Fitting a nanobody to holo-[acyl-carrier-protein] synthase

How does a protein grip a surface that is both oily and charged? Covering nonpolar side chains is favorable, but taking water away from a charge costs energy unless a partner compensates. Our largely helical site on bacterial holo-[acyl-carrier-protein] synthase poses this problem, with aromatic rings and isoleucines lying among arginines.

The target sequence is: MILGIGVDLIDVRRIEGIIFRWQHRFLKRIFTEKEIHHCNNKKNPAQRFATRFAAKHAFAKALFPKGADGIHFQHIEIDQRDERPSVNLWGKVKERADAFGVKNIHLMVSHDGDYAVANVVLEG

The starting nanobody is: EVQLVESGGGLVQPGGSLRLSCAASGFTSGFYLMSWVRQAPGKGLEWIGRIDDDGDTEYNPSLKSLVTISRDNSKNTLYLQMNSLRAEDTATYYCARIDFEELGKEYWGQGTTVTVSS

Computed backbone of the complex, before any changes:
């Protein structure tokens, strides 16, 4: 059963700008250490950060369609091993997903030019 | 609605001290930076310092010995303590907030004016 669906579209240039200005202060608040290390080892780090940011937003929209205060993006980790990214959850986000009956999290990401998009489907 | 409102400005004698306040309301994100910035008449903006959501501070080195930034999370209020004020500290003082979950969107108050004069 589909419990929720979310989509997010991010302009990579916005991510690039905030990383340029705030660097680690921004990154450490939004991304896990694993994500930061992985993205910084790629040819286009800003694009990699943008896809993960879009994925975290899409996930949050799918789980909290009317919004919720205090969502911690560090507790939503995007694990991109190959062509099938997955989502790791901790803390209150994981507790909420479990209470909501989420059994499977389907994540797809794409990018073209200056844009990154992520789609999330929560399945119970 | 989101809002930043500065207060505590006014006329103060040289050598005096003053504490400015910045009340924040309507913000829902827990990941942000708050800053104090001032603008003397006819001059550009001068950064005073900042405090992040976990309480870590950073100051303009030229002002570090004269100012202290603090906050009261229970009141959603940011403070700027200024000591040993001089005529050159006459300015409009602004607080600003940078929200990281909104990709660095900036919010500014309207300012409070401090005049240091005999």
């Amino acid at each position: 059963m589909i419990l929720g669906i979310g989509v997010d579209l991010i302009d990579v240039r916005r991510i690039e700008g905030i990383i340029f200005r705030w660097q680690h202060r921004f990154l450490k608040r939004i991304f896990t250490e694993k994500e930061i290390h992985h993205c910084n080892n790629k040819k286009n780090p800003a694009q990699r950060f943008a896809t993960r940011f879009a994925a975290k937003h899409a996930f949050a929209k799918a789980l909290f369609p009317k919004g919720a205060d205090g969502i911690h993006f560090q507790h939503i980790e995007i694990d991109q091993r190959d062509e099938r990214p997955s989502v790791n959850l901790w803390g209150k986000v994981k507790e909420r997903a479990d209470a909501f009956g989420v059994k499977n999290i389907h994540l797809m990401v794409s990018h073209d030019g200056d844009y990154a998009v992520a789609n999330v489907v929560l399945e119970g | 609605e989101v809002q930043l409102v500065e207060s505590g400005g006014g006329l103060v004698q040289p050598g005096g001290s003053l504490r400015l306040s910045c009340a924040a309301s309507g913000f829902t994100s827990g990941f942000y930076l708050m800053s104090w910035v001032r603008q003397a008449p006819g001059k550009g903006l001068e950064w005073i310092g900042r405090i992040d959501d976990d309480g870590d501070t950073e100051y303009n080195p030229s002002l570090k010995s004269l100012v202290t930034i603090s906050r009261d999370n229970s009141k959603n209020t940011l403070y700027l303590q200024m000591n040993s004020l001089r005529a050159e500290d006459t300015a409009t003082y602004y607080c600003a907030r940078i929200d990281f979950e909104e990709l660095g969107k900036e919010y500014w108050g309207q300012g409070t004016t401090v005049t240091v004069s005999s």

Numbering runs sequentially along each chain and follows no antibody scheme. Every structure and binding outcome here is a computer prediction, not a measurement. Each mutant is built on, and compared with, the current lead.

Problem. Binder F31, in CDR1, rests against target R29 and H72. Binder F100, in CDR3, contacts target I18, W22, R25, F26, R29 and I30. Would F31E with F100L make predicted binding worse or better?

Solution. Far better, and this mutant becomes the current lead. E31 makes a backbone hydrogen bond to target R29, L100 keeps target W22, R25, F26 and R29, and binder R97 gains a salt bridge to target D69. Leucine may fit more comfortably, but we cannot divide the credit from this pair alone.

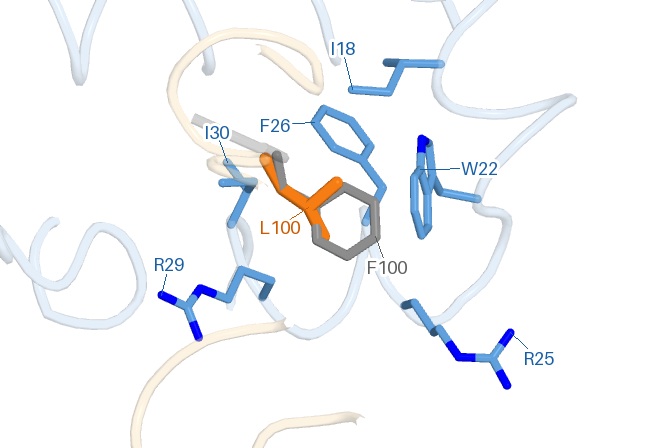
F100L among target W22, R25, F26 and R29, with the old side chain gray, the new one orange and target residues blue. Dashes in these pictures mark polar contacts in a single prediction; the text goes by what most predictions agree on, which may be fewer bonds.

Problem. Binder L33 touches target W22, E58 grazes target R25, and L103 lies against target R14, I18, F26 and F53. Say whether L33Q, E58D and L103F together hurt or help modelled binding.

Solution. They hurt badly, leaving no reliable placement for the binder. Polarity beside the tryptophan or crowding at 103 could be responsible.

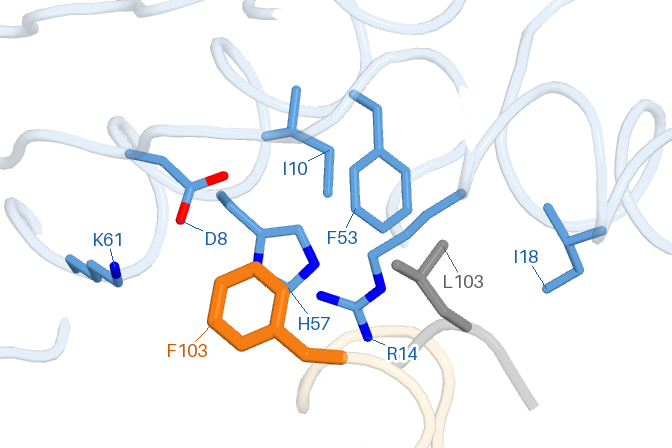
L103F overlaid on the earlier pose, near target I10, R14, I18 and F53.

Problem. Binder D52, D53 and R97 form salt bridges with target R25, R29 and D69, respectively. Is binding predicted to be tighter or looser after D52Q, D53G and R97K?

Solution. Much looser, with no trustworthy complex to inspect. Removing two acids that face arginines is a plausible cause, though the shorter lysine may contribute.

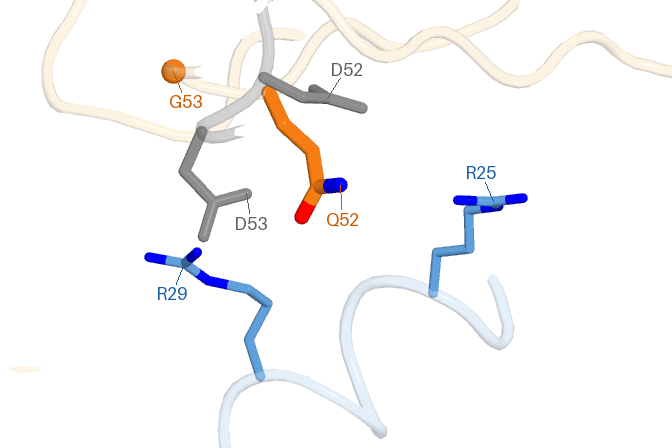
D52Q and D53G beside target R25 and R29.

Problem. Binder L100 sits among target W22, R25, F26 and R29. If you try L100Q alone, what prediction do you anticipate?

Solution. A steep decline, and the binder's position becomes uncertain. This single edit shows that position 100 matters, probably because an amide sheds water at a cost that aromatic neighbors do not repay.

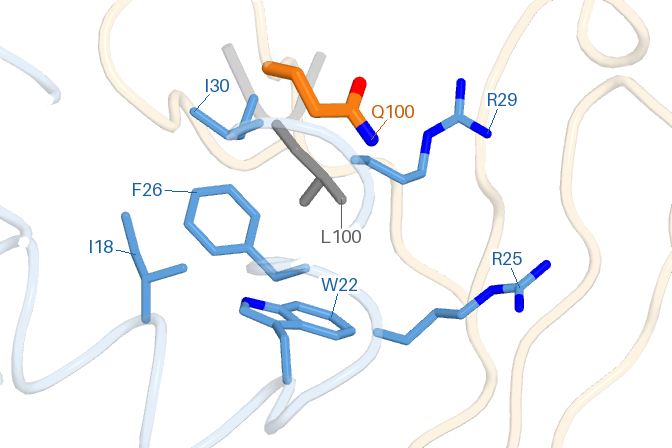
L100Q with target W22, R25, F26 and R29.

Problem. Binder D56 has no steady partner, while L100 occupies that same patch around target W22 and F26. Is D56E with L100I good or bad news for computed binding?

Solution. Very bad news: no convincing bound arrangement emerges. Isoleucine is as oily as leucine but branches nearer the backbone, so shape may matter, although D56E cannot be cleared.

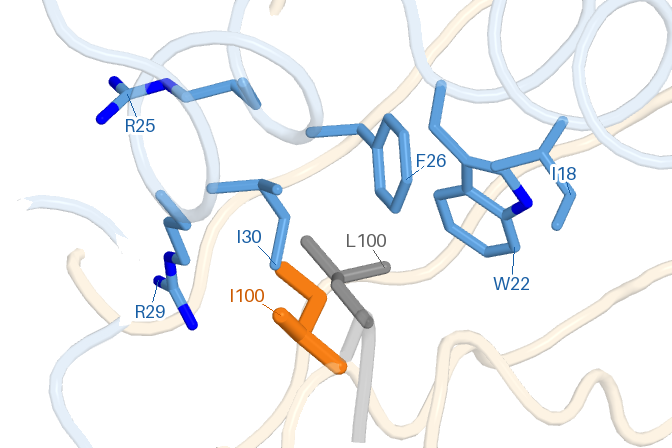
L100I amid target I18, W22, F26 and I30.

Problem. Binder S29 makes no lasting contact, L33 touches target W22, and G104 brushes target I18. What do S29F, L33I and G104V do to predicted affinity?

Solution. They raise it, and all three enter the current lead. F29 finds no steady partner, I33 keeps target W22, and V104 covers target I18 and W22. Binder E31 also gains a hydrogen bond to target H72, and binder D56 a salt bridge to target R25. Valine's added nonpolar surface is an appealing explanation, but it is not tested alone.

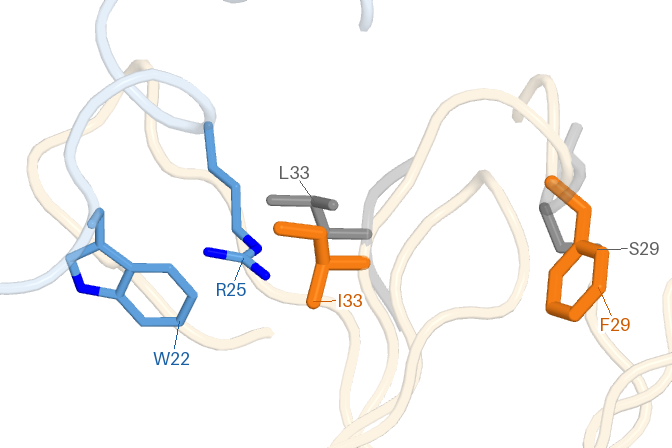
L33I and S29F, shown with target W22 and R25.

Problem. Binder I33 touches target W22, and L100 meets target W22, R25 and F26. Binder E101 pairs with target R29, lies against target I30 and F73, and makes a backbone hydrogen bond to target H57. Would I33D, L100D and E101L make modelled binding worse or better?

Solution. Far worse, with no dependable docking. The edits put charges against aromatic rings and remove an arginine's partner, and either could be costly.

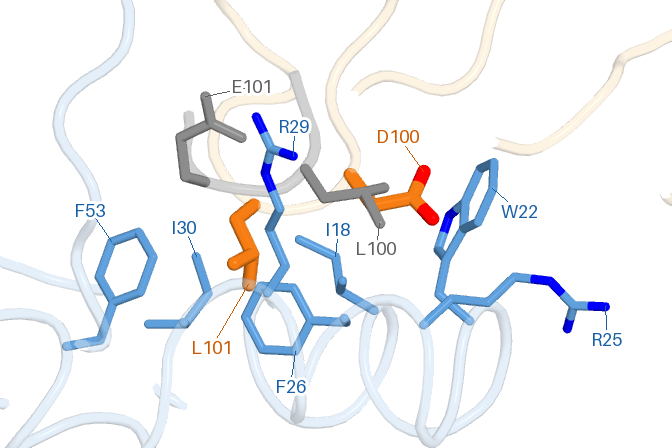
E101L and L100D overlaid on the earlier pose, near target W22, F26, R29 and I30.

Problem. Binder E31 hydrogen-bonds to target R29 and H72, and V104 covers target I18 and W22. Binder R50 touches target W22, close to the like charges of target R21 and R25. Do E31H, R50M and V104I hurt or help predicted binding?

Solution. They hurt. H31 keeps the backbone bond to target R29 but trades target H72 for G70, M50 meets target W22 and R25, and I104 keeps valine's partners. Binder D56 and R97 lose their salt bridges, which may outweigh new hydrogen bonds to target D69, but no single edit can be blamed.

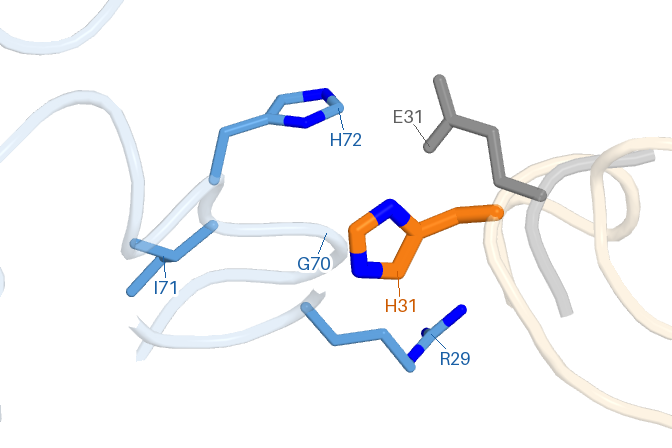
E31H beside target R29, G70, I71 and H72.

Problem. Binder F27 grazes target D69, E101 pairs with target R29, and L103 contacts target R14, I18 and F53. Should we expect tighter or looser binding after F27L, E101D and L103V?

Solution. Far looser, by prediction. The binder shifts, L27 and V103 have no steady contacts, and D101 scarcely reaches target R29. The CDR3 edits keep their chemistry while shortening the side chains, which suggests that reach matters.

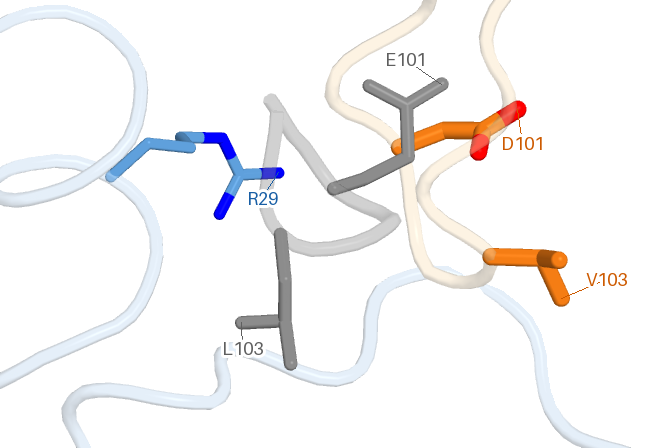
E101D and L103V near target R29, with the earlier binder overlaid on the new pose.

Problem. Binder Y32 leans on target R29, and I98 on target W22. What computed outcome do you anticipate from Y32T with I98M?

Solution. A large decline, without a credible complex. Losing the ring against arginine may matter, as may methionine's greater flexibility.

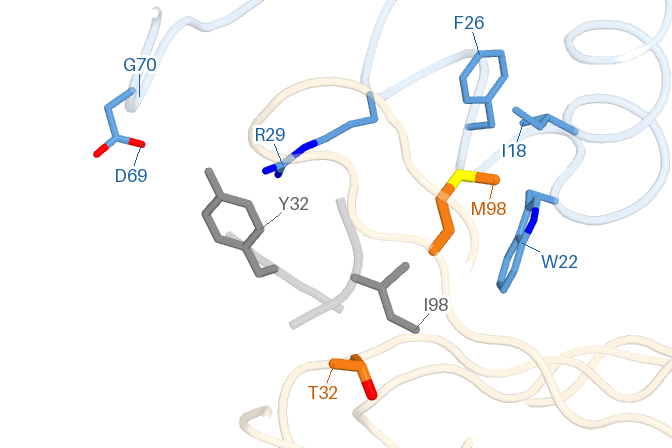
I98M and Y32T with target W22, F26, R29 and D69.

Problem. Binder E31 has a backbone hydrogen bond to target R29 and another hydrogen bond to target H72. Is E31F alone good or bad news for predicted binding?

Solution. Neither, and the current lead stays. F31 keeps the backbone bond and spreads over target R29, G70, I71 and H72, perhaps exchanging polar contact for packing of similar worth. This hints that F100L drives the first mutant's gain, although the background now differs.

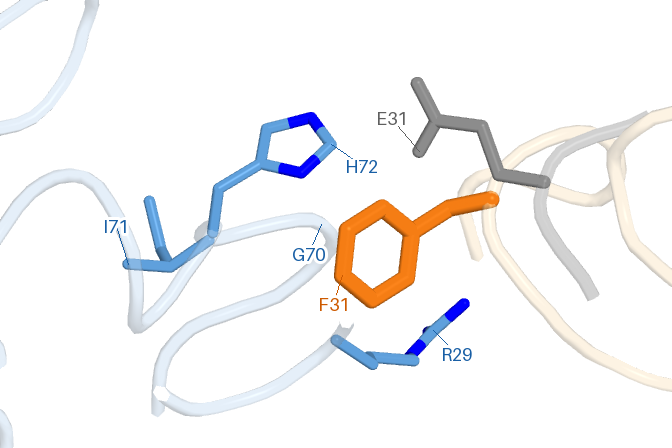
E31F against target R29, G70, I71 and H72.

Problem. Binder R50, in CDR2, still touches target W22 near target R21 and R25. What does R50F do to computed affinity?

Solution. It raises it, and the edit joins the current lead. F50 lies against target W22 and R25. Binder D53 and D54 gain salt bridges to target K28, while binder D56 loses its bridge to target R25. The ring probably preserves packing while relieving repulsion. Methionine also removes that charge, but its companion edits may mask any benefit.

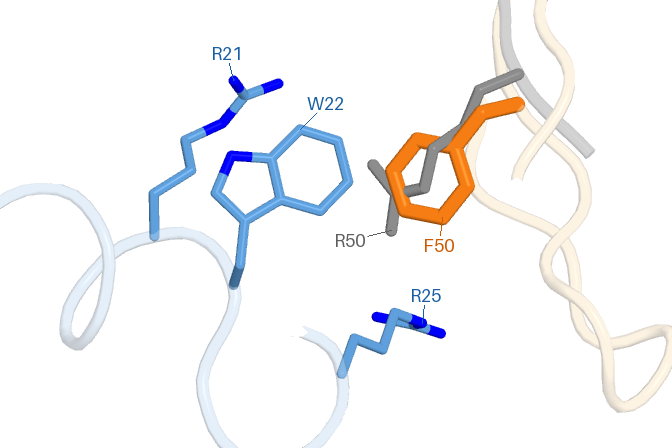
R50F beside target R21, W22 and R25.

Problem. Binder E101 forms its salt bridge to target R29 while touching target I30 and F73. Would E101R make predicted binding worse or better?

Solution. Worse. R101 keeps the packing and the backbone bond to target H57, and adds a hydrogen bond to the backbone of target I71. However, it cannot pair with target R29. The reversed charge is the likely cost, even though binder D52 and D53 now bridge to that arginine.

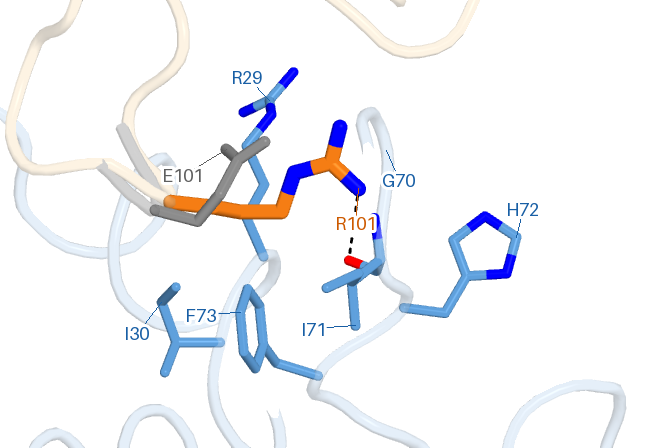
E101R among target R29, I30, I71 and F73.

Problem. Binder L100 contacts target W22, R25 and F26, and E101 contacts target R29, I30, H57 and F73. Say whether L100F with E101L hurts or helps modelled binding.

Solution. It hurts greatly. F100 reaches additionally to target R29 and I30, but L101 retains only target F73. The lost polar bonds may explain this, and the bulkier ring may also fit less well despite touching more.

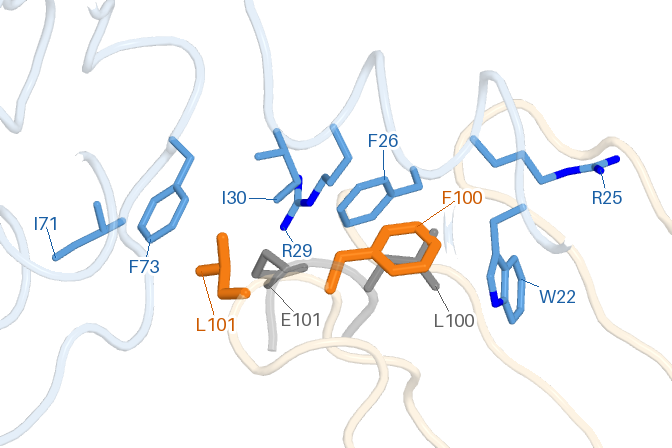
L100F and E101L with target W22, F26, R29 and F73.

Problem. Binder G26 brushes target D69, and I33 rests on target W22 and R25. Is predicted binding tighter or looser after G26K and I33W?

Solution. Looser. K26 has no steady partner, and W33 adds contact with target F26. Hydrogen bonds to target D69 appear, but binder D53 and R97 lose salt bridges. The large ring may displace its neighbors, or the added positive charge may be unwelcome.

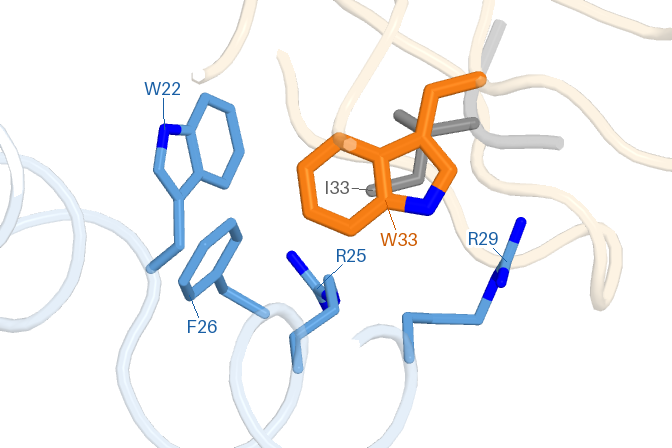
I33W beside target W22, R25, F26 and R29.

Problem. Binder F27 lightly touches target D69, and D54 pairs with target K28. What prediction do you anticipate for F27N with D54Y?

Solution. A sharp decline. Neither new residue holds a contact, the binder shifts, and its E31 loses both hydrogen bonds. The missing salt bridge may contribute, and F27 may support the shape of CDR1, which these contacts cannot establish.

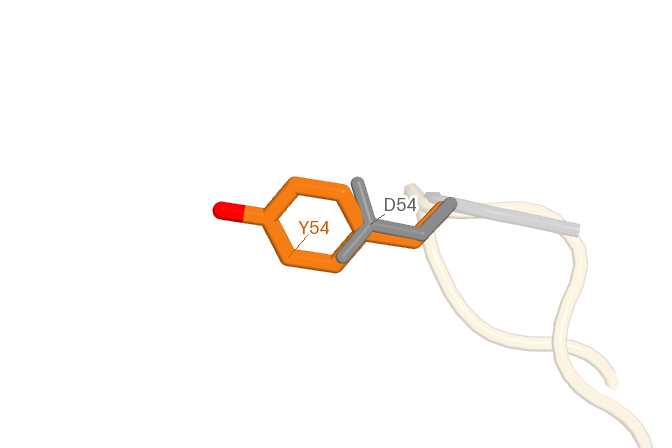
D54Y, with no target residue near enough to be drawn.

The best design overall is the current lead, carrying S29F, F31E, L33I, R50F, F100L and G104V. It is predicted to bind far better than the start, with a confidently modelled interface.

Its sequence is: EVQLVESGGGLVQPGGSLRLSCAASGFTFGEYIMSWVRQAPGKGLEWIGFIDDDGDTEYNPSLKSLVTISRDNSKNTLYLQMNSLRAEDTATYYCARIDLEELVKEYWGQGTTVTVSS

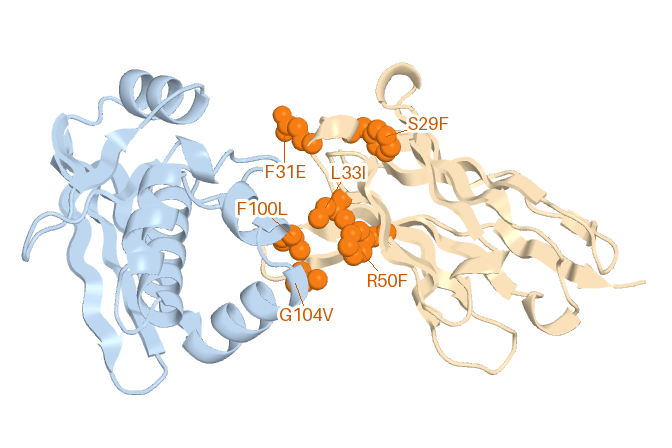
The whole final complex, with the target pale blue, the binder pale orange and side chains that differ from the start as orange spheres.

What, then, does this target want? The predictions favor closely fitted nonpolar side chains around target I18, W22 and F26, supplied by binder I33, F50, L100 and V104, with binder L103 reaching toward target I10 and F53. Single edits support leucine over glutamine at 100 and phenylalanine over arginine at 50, while the other nonpolar choices rest on combined edits.

Around this core, the predictions favor complementary charges: binder E101 facing target R29, binder D52 and E58 facing target R25, binder D53 and D54 facing target K28, and binder R97 facing target D69. Binder position 31 accepts either glutamate or phenylalanine. The predictions argue against polarity at 100 and arginine at 50 or 101 and, less certainly, against reshaping L100, shortening 101 or 103, adding bulk at 33 or 103, and removing the CDR2 acids.